Researcher: The target is an Rrf2 family transcriptional regulator from Candidatus Magasanikbacteria, possibly just one domain of it: MFLINKQVDYAVQFLLVLASLPKKESLSLRIFSQNRNISFLFLQKIARALKAAGFIDASKGVRGGYFLKVDSQEITLKTVVEALEGKYNALACMKDSYDCPVTQLCLSKNVLSQVQMDILHTMEKYTLSKMATYK

The starting binder is a nanobody, numbered sequentially along its chain: QVQLQESGGGLVQAGGSLRLSCAASGRTDSIIVMGWFRQAPGKEREFVAAILWSLNFTNYADSVKGRFTISRDNAKNTVYLQMNSLKPEDTAVYYCAARNTLIAYSSYDYWGQGTQVTVSS

Predicted complex (target, then binder):
């Protein structure tokens, strides 16, 4: 849907592979790009976002490659979407820094806030391990 | 909950080939990764190859790349290890293993009994 796009799909696949590797192993983006037939440049963008979110880091003392930096239990569909798209807000007025000029009359904010919470709750249920069981 | 049974081990001359099989039974629908490990006498158990079931992504130890191929048959809940160009250094007990979770850096949850592979010079 509007939250699950190619960037999220590829990020999940990349994280699944990283989580499946033996301890202390890393994965080259070129190898992953070739295996999944995904643009290397597109994967670089994804990897930068996942690294910025603290999920992965570049391998030390080796030519390229990434490894999983956090416990895979900390990775859910919600946290991947947030790493790539930012925190989900159904309306601009739900952002902390936004000052809505019609706050007194915005009845849809309450409904959309509830929808936002339900979507986030659902996405949190999909851990990396759970997503790995789907074929 | 998951039982693993290896087969196909034996004695083979250097340069030869052998195919190991590992049949999984029990609650196999939760298996995420299956792999092969080996342990030579007096050495620690070492990783050989693994396959991530959902994406059919394979990974190999450097010592076996280009010579060994892991594959799977989902209908039979079985993984195979095709071992070509065998060397005496490949002599070991080969263990099948399975992971039902992706908890970071956790070991494999289930192990087979092992099958002996002996490569004579």
């Amino acid at each position: 849907m509007f939250l699950i796009n190619k960037q999220v799909d590829y990020a999940v696949q990349f994280l699944l592979v990283l989580a499946s590797l033996p301890k202390k192993e890393s994965l080259s983006l070129r190898i992953f790009s070739q295996n999944r037939n995904i643009s290397f440049l597109f994967l670089q963008k994804i990897a930068r976002a996942l690294k910025a979110a603290g999920f992965i880091d570049a391998s030390k003392g080796v030519r390229g490659g990434y490894f999983l930096k956090v416990d895979s239990q900390e990775i859910t569909l919600k946290t991947v979407v947030e790493a790539l798209e930012g925190k989900y807000n159904a309306l601009a007025c739900m952002k902390d820094s936004y000052d809505c000029p019609v706050t007194q009359l915005c009845l849809s904010k309450n409904v959309l806030s509830q929808v936002q919470m339900d979507i986030l709750h659902t996405m949190e249920k999909y851990t990396l391990s759970k997503m790995a069981t789907y074929k | 909950q998951v039982q693993l049974q290896e087969s196909g081990g034996g004695l083979v001359q250097a340069g030869g080939s052998l195919r190991l099989s590992c049949a999984a039974s029990g609650r196999t629908d939760s298996i995420i990764v299956m792999g092969w490990f080996r342990q030579a006498p007096g050495k620690e158990r070492e990783f050989v190859a693994a396959i991530l079931w959902s994406l059919n992504f394979t990974n190999y130890a450097d010592s076996v790349k280009g010579r060994f191929t892991i594959s799977r048959d989902n209908a039979k809940n079985t993984v195979y290890l095709q071992m070509n160009s065998l060397k005496p250094e490949d002599t070991a007990v080969y263990y099948c293993a399975a992971r039902n979770t992706l908890i970071a850096y956790s070991s494999y949850d289930y192990w087979g009994q092992g099958t002996q592979v002996t490569v004579s010079s």

Modeller: All structures and binding outcomes here are computed predictions, and none comes from an assay.

Researcher: Is the predicted effect of the binder substitutions p.Ile32Val, p.Ser54Asn and p.Leu55Phe on affinity positive, negative or null?

Modeller: Strongly negative, so the starting design remains the baseline. There, Ile32 in CDR1 rests against the target's Ser129, Ala132 and Thr133. In CDR2, Ser54 only grazes the surface, while Leu55 nestles against target Gln13, Leu16 and Arg36 and hydrogen-bonds to Arg36 through its backbone. The mutant has no reliable pose. A shorter Val32 or bulkier Phe55 may spoil the fit, but the changes cannot be separated.

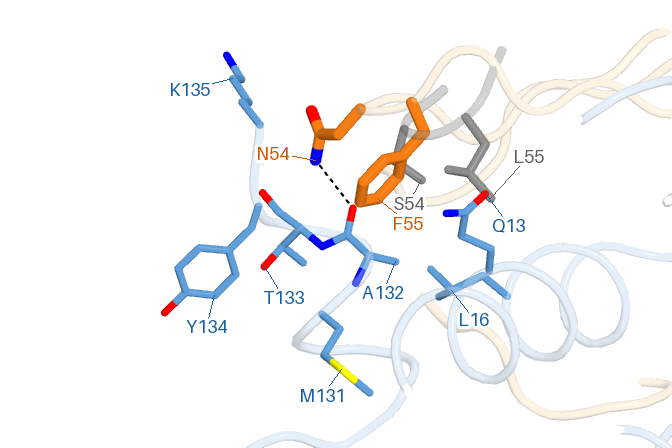
Binder p.Leu55Phe and p.Ser54Asn near target Gln13, Leu16, Ala132 and Tyr134, with old side chains gray, new ones orange and target residues blue. Each close-up shows one of several predicted models, with close polar atoms joined by dashes; the discussion ignores those that don't recur across predictions.

Researcher: What happens to binding in the p.Ala104Tyr mutant?

Modeller: It likely falls sharply, and we keep alanine. Ala104 in CDR3 lies against the target's Asp71, whereas the tyrosine mutant cannot be placed with confidence. The large ring may be hard to accommodate in the loop as it stands.

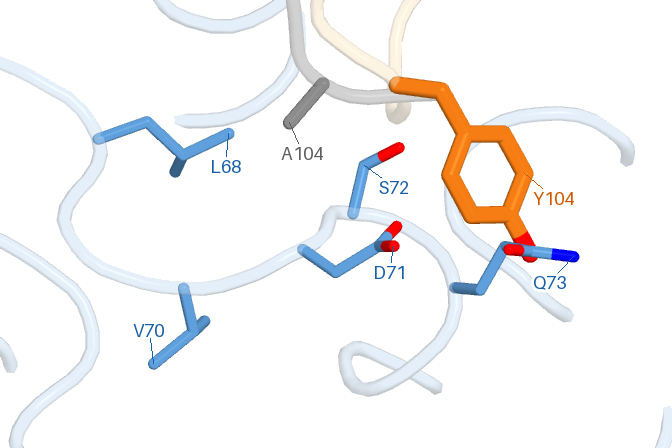
Binder p.Ala104Tyr, overlaid on the baseline's pose, near target Asp71, Ser72 and Gln73.

Researcher: How would p.Ala104Arg change engagement with the target?

Modeller: Predicted engagement is about the same, so the baseline stands. Arginine exchanges the Asp71 contact for a hydrogen bond to the backbone of target Leu68, and binder Leu102 loses contact with target Ser129. Gain and loss may cancel, but a long side chain can evidently fit here.

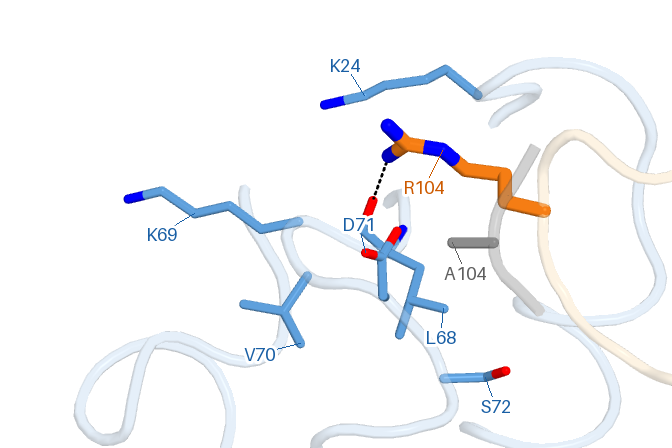
Binder p.Ala104Arg with target Leu68, Lys69 and Asp71.

Researcher: Does the p.Ile103Ser mutant bind more tightly than the baseline?

Modeller: Yes, it is predicted to, and it becomes the new baseline. This CDR3 residue keeps its backbone hydrogen bond to target Ser72 but gives up isoleucine's contact with Gln73. The contacts alone do not explain the gain. A small polar side chain plausibly suits the polar stretch from Asp71 to Gln73 better than a branched hydrocarbon.

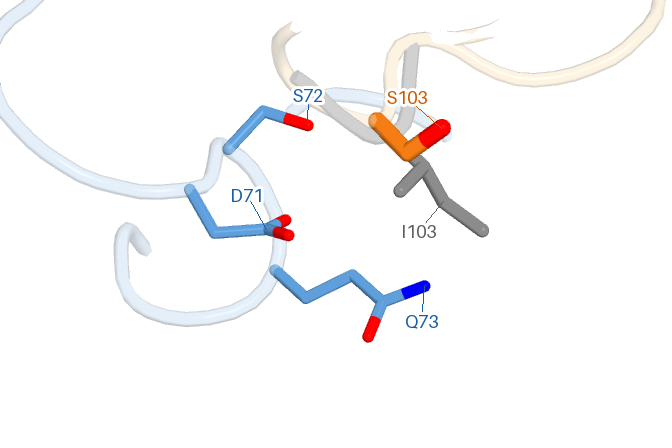
Binder p.Ile103Ser beside target Asp71, Ser72 and Gln73.

Researcher: If we make p.Ala104Tyr with Ser103 in place, do we lose affinity?

Modeller: No, predicted affinity holds, though without a gain the baseline keeps alanine. Where alanine sits against target Asp71, tyrosine only brushes Lys23, Lys24, Asp71 and Ser72. The substitution that was so damaging beside Ile103 is tolerated beside Ser103, perhaps because the smaller neighbour lets the loop adjust.

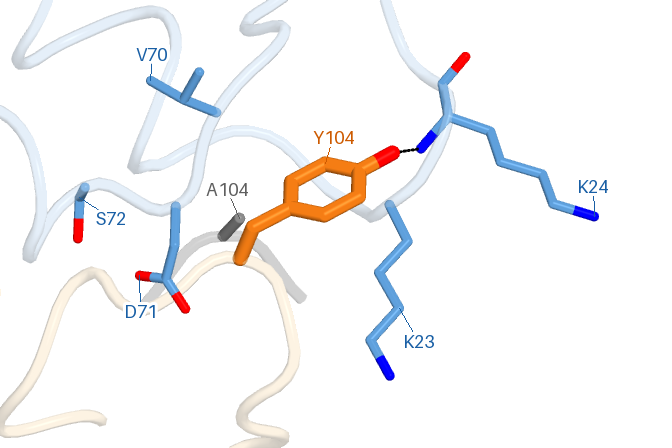
Binder p.Ala104Tyr near target Lys23, Lys24, Asp71 and Ser72.

Researcher: Is the combined effect of p.Leu55Phe, p.Leu102Asp and p.Ser103Pro positive, negative or null?

Modeller: Very negative in the prediction, with no dependable pose, so none is kept. In the baseline, Leu102 of CDR3 fits among target Ala19, Ser20, Leu128, Ser129 and Ala132, and its backbone hydrogen-bonds to Ser72 and Ser129. Aspartate would put a charge in that partly nonpolar site. Proline removes the backbone NH at 103, and phenylalanine again enlarges residue 55. Any of these could be responsible.

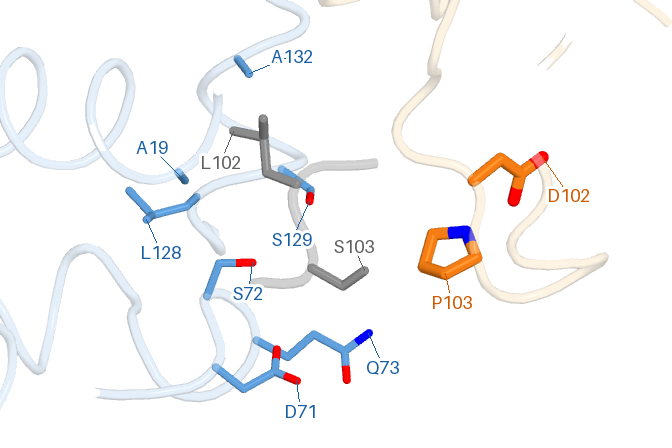
Binder p.Leu102Asp and p.Ser103Pro, overlaid on the baseline's pose, near target Ala19, Ser72, Leu128 and Ser129.

Researcher: What happens to binding with p.Met34Thr, p.Thr101Ser and p.Ala104Tyr together?

Modeller: It likely goes up, and all three enter the baseline. Tyr104 now lies against target Lys23 and Asp71 and makes a backbone hydrogen bond to Asp71. Residue 34 in CDR1 has no steady target contact either way, and residue 101 in CDR3 loses its hydrogen bond to target Ser129. Elsewhere, binder Ser54 gains contact with target Ala132, while binder Arg99 loses a hydrogen bond to target Ser20's backbone. Tyrosine alone was neutral, so its companions may help it settle.

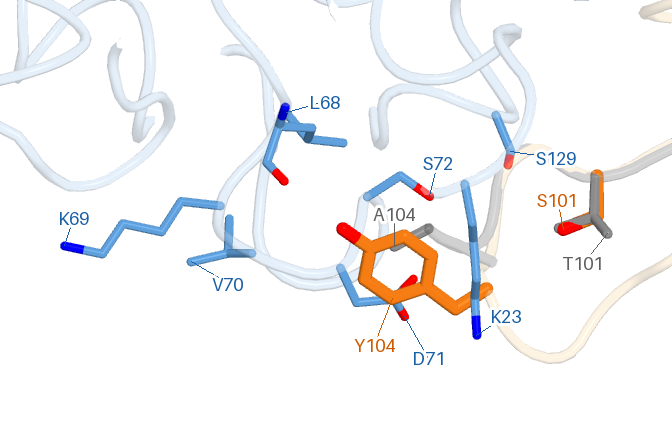
Binder p.Ala104Tyr and p.Thr101Ser with target Lys23, Asp71 and Ser129.

Researcher: How would p.Thr58Pro change engagement?

Modeller: It leaves modelled engagement essentially unchanged and is not adopted here. Thr58 in CDR2 has no steady target contact, and proline just reaches target Asn35. Binder Phe57 picks up target Phe32 while binder Leu55 loses target Leu16, which looks like an even trade of hydrophobic contacts.

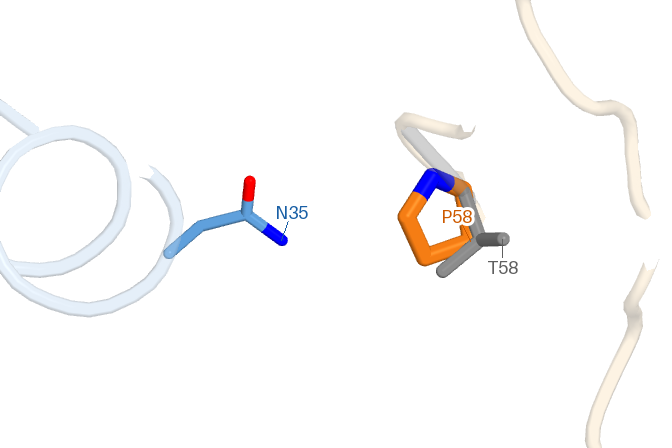
Binder p.Thr58Pro near target Asn35.

Researcher: Does the p.Leu55His mutant bind more tightly than the baseline?

Modeller: No, predicted binding is far weaker, and leucine stays. Leucine fits against target Gln13, Leu16 and Arg36, but histidine yields no credible pose. As a lone substitution, it shows that this position matters in itself. A flat, polar ring probably cannot reproduce leucine's aliphatic fit.

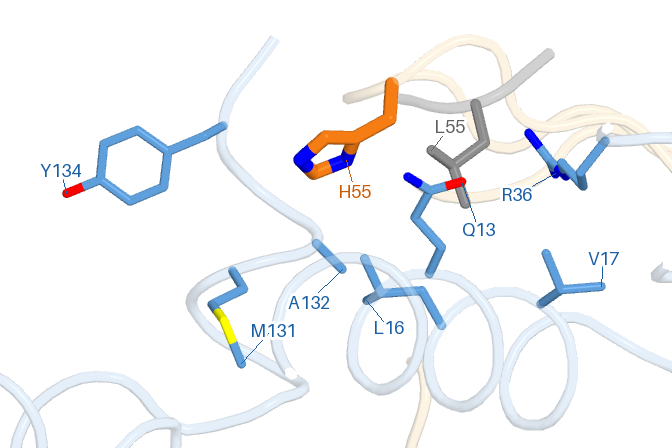
Binder p.Leu55His among target Gln13, Leu16, Val17 and Arg36.

Researcher: If we make p.Leu52Gly, p.Leu102Arg and p.Tyr104Asp, do we lose affinity?

Modeller: Yes, predicted affinity plummets and the pose becomes uncertain, so the baseline stands. Glycine removes the CDR2 side chain that covers target Leu16, Val17 and Ser20. Arginine brings length and charge to the site by target Ala19 and Leu128, and Asp104 would put a like charge near target Asp71. Each is a plausible cause, but none is isolated.

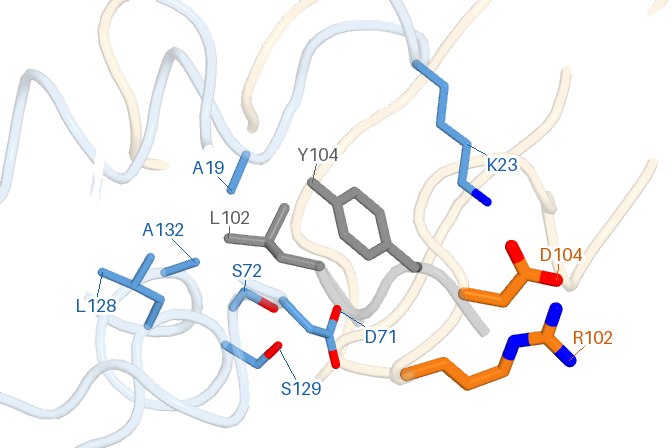
Binder p.Leu102Arg and p.Tyr104Asp, overlaid on the baseline's pose, near target Ala19, Lys23, Asp71 and Leu128.

Researcher: Is the effect of p.Ser101His, p.Leu102Ser and p.Tyr105Arg, all in CDR3, positive, negative or null?

Modeller: The predicted effect is heavily negative, and they are dropped. No trustworthy pose emerges. Ser101 and Tyr105 only skim target Ser129 and Asp71, respectively, so the main suspect is the loss of Leu102's nonpolar bulk against target Ala19 and Leu128. The other changes could also contribute.

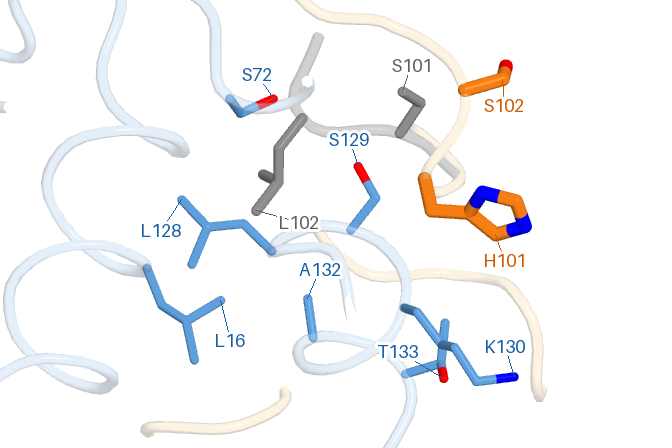
Binder p.Leu102Ser and p.Ser101His, overlaid on the baseline's pose, near target Leu128, Ser129 and Ala132.

Researcher: What happens to binding with p.Leu52Val, p.Tyr104Val and p.Tyr105Arg?

Modeller: It likely goes down, leaving the baseline as it is. Val52 still reaches target Leu16 but not Val17 or Ser20. Val104 loses tyrosine's contacts with Lys23 and Asp71, and Arg105 merely grazes Lys23. Binder Ser54, Leu102 and Ser103 also shed contacts, although binder Arg99 gains a hydrogen bond to target Ala19's backbone. The valines seem too short to cover the same surface.

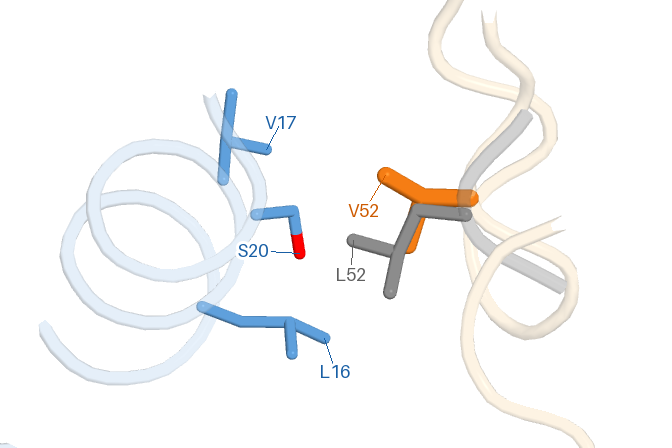
Binder p.Leu52Val against target Leu16, Val17 and Ser20.

Researcher: How would p.Asp29Glu, p.Leu55Pro and p.Leu102Phe change engagement?

Modeller: They weaken predicted engagement greatly, leaving no convincing pose, and are discarded. Asp29 in CDR1 has only a glancing contact with target Thr133, so the leucines are likelier causes. Proline could distort the backbone that bonds to target Arg36, and phenylalanine may be too broad for the site by target Ala19 and Leu128.

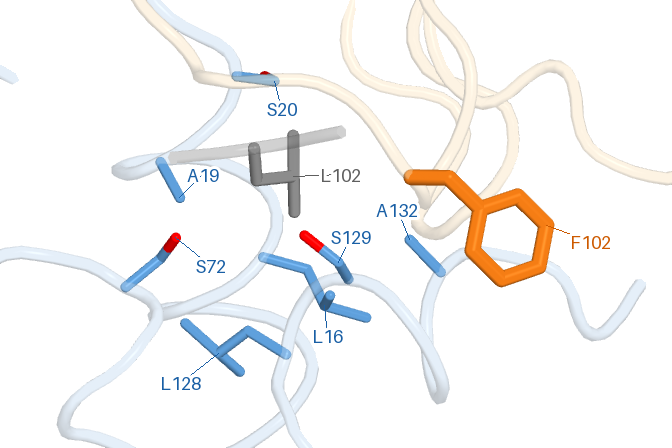
Binder p.Leu102Phe, overlaid on the baseline's pose, among target Ala19, Ser20, Leu128 and Ser129.

Researcher: Does a mutant with p.Trp53Leu, p.Thr58Pro and p.Asn100Lys bind more tightly than the baseline?

Modeller: Yes, tighter binding is predicted, and it becomes the baseline. Leu53 in CDR2 keeps tryptophan's contact with target Lys135. Lys100 in CDR3 lightly touches target Ser129, where asparagine had no steady contact. Pro58 again brushes target Asn35, and binder Phe57 gains target Phe32, this time without Leu55 losing Leu16. That added aromatic contact may help, but proline alone was neutral, so no single substitution earns the credit.

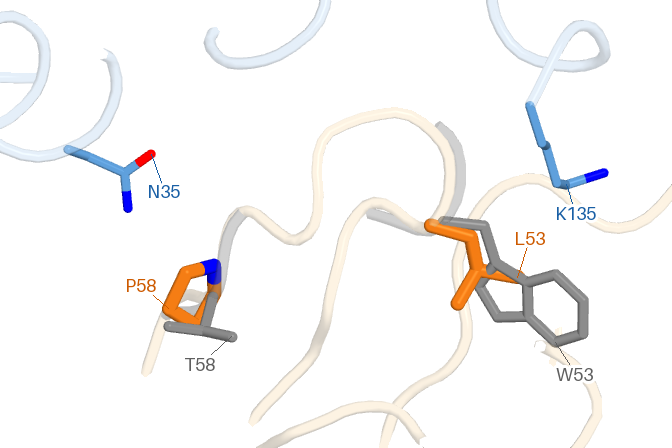
Binder p.Trp53Leu and p.Thr58Pro with target Lys135 and Asn35.

Researcher: If we make p.Ser107Gly, do we lose affinity?

Modeller: No, computed affinity stays about level, and we retain serine. Neither residue at this CDR3 position makes steady contact with the target, which probably explains the indifference.

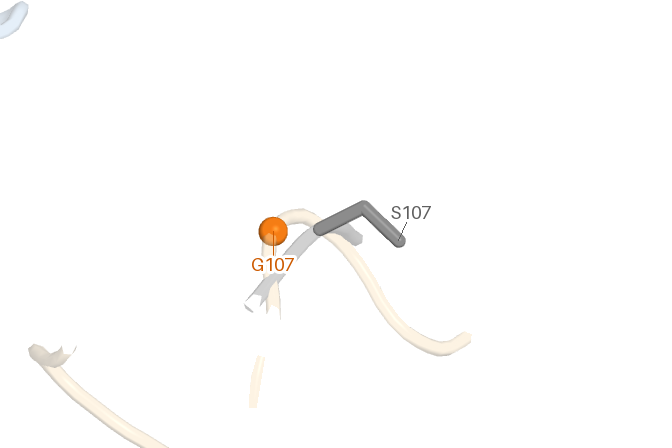
Binder p.Ser107Gly, with no target residue close enough to draw.

Researcher: Is the effect of p.Asp29Ser, p.Ile32Ala and p.Ser103Asn positive, negative or null?

Modeller: Negative by prediction, so the baseline holds. Residue 29 keeps a backbone hydrogen bond to target Lys135, but Ala32 retains only a faint touch on Ala132. Ser103 in this baseline hydrogen-bonds to target Asp71, Ser72 and Gln73, whereas asparagine simply leans on Gln73. Binder Tyr104 also loses its Lys23 contact and its backbone bond to Asp71. These losses appear to outweigh the contacts gained by binder Val33, Arg99 and Leu102.

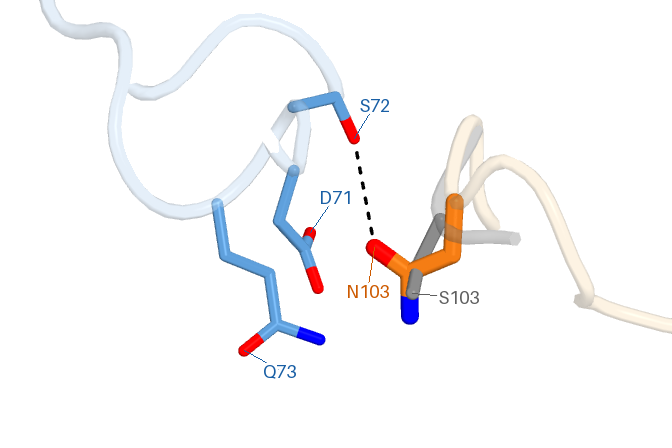
Binder p.Ser103Asn beside target Asp71, Ser72 and Gln73.

Researcher: What happens to binding with p.Ile31Trp, p.Pro58Thr and p.Ser103His?

Modeller: It likely declines, and none is carried forward. Trp31 in CDR1 preserves isoleucine's backbone bond to target Lys135, and His103 keeps serine's hydrogen-bond partners, so those contacts do not explain the drop. The losses lie nearby. With Thr58 restored, binder Phe57 leaves target Phe32, while Tyr104 loses its backbone bond to target Asp71 and Tyr105 its contact there. The larger histidine may displace its neighbours.

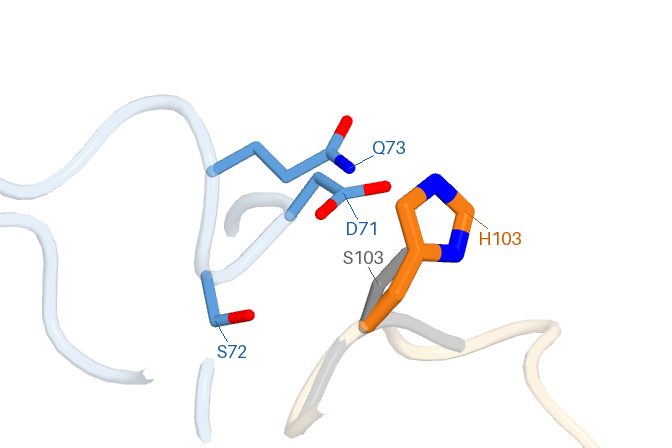
Binder p.Ser103His with target Asp71, Ser72 and Gln73.

Researcher: Which design is best overall?

Modeller: The current baseline, carrying p.Met34Thr, p.Trp53Leu, p.Thr58Pro, p.Asn100Lys, p.Thr101Ser, p.Ile103Ser and p.Ala104Tyr. It is predicted to bind far better than the start, with a confidently modelled interface. Its sequence is: QVQLQESGGGLVQAGGSLRLSCAASGRTDSIIVTGWFRQAPGKEREFVAAILLSLNFPNYADSVKGRFTISRDNAKNTVYLQMNSLKPEDTAVYYCAARKSLSYYSSYDYWGQGTQVTVSS

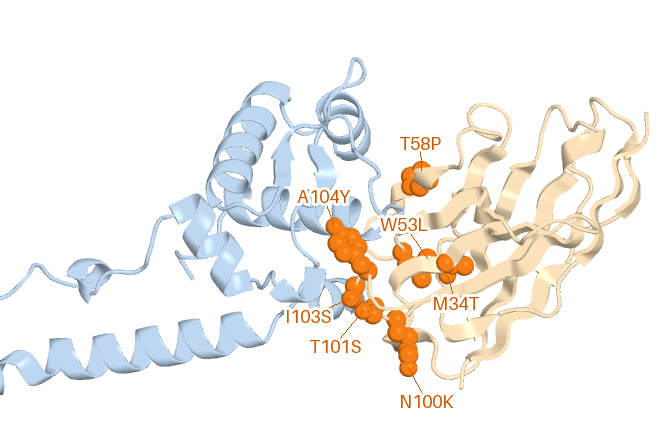
The whole final complex, with the target pale blue, the binder pale orange and side chains that differ from the start as orange spheres.

Researcher: What does this target want from a binder?

Modeller: The predictions favor aliphatic side chains against its helices: binder Leu52 at target Leu16, Val17 and Ser20, Leu55 at Gln13, Leu16 and Arg36, Leu102 at Ala19 and Leu128, and Ile32 at Ala132 and Thr133. Only Leu55 is tested alone, but every mutant replacing any of them fares worse. The binder's aromatic Phe57 extends this surface to target Val17, Leu27 and Phe32.

At the target's polar stretch from Asp71 to Gln73, the predictions favor a small hydrogen-bonding serine at binder position 103. Tyrosine at 104 can then reach target Lys23 and Asp71, though its value depends on the surrounding residues. They argue against shrinking the aliphatic anchors, replacing them with rings or charges, or putting bulk at 103.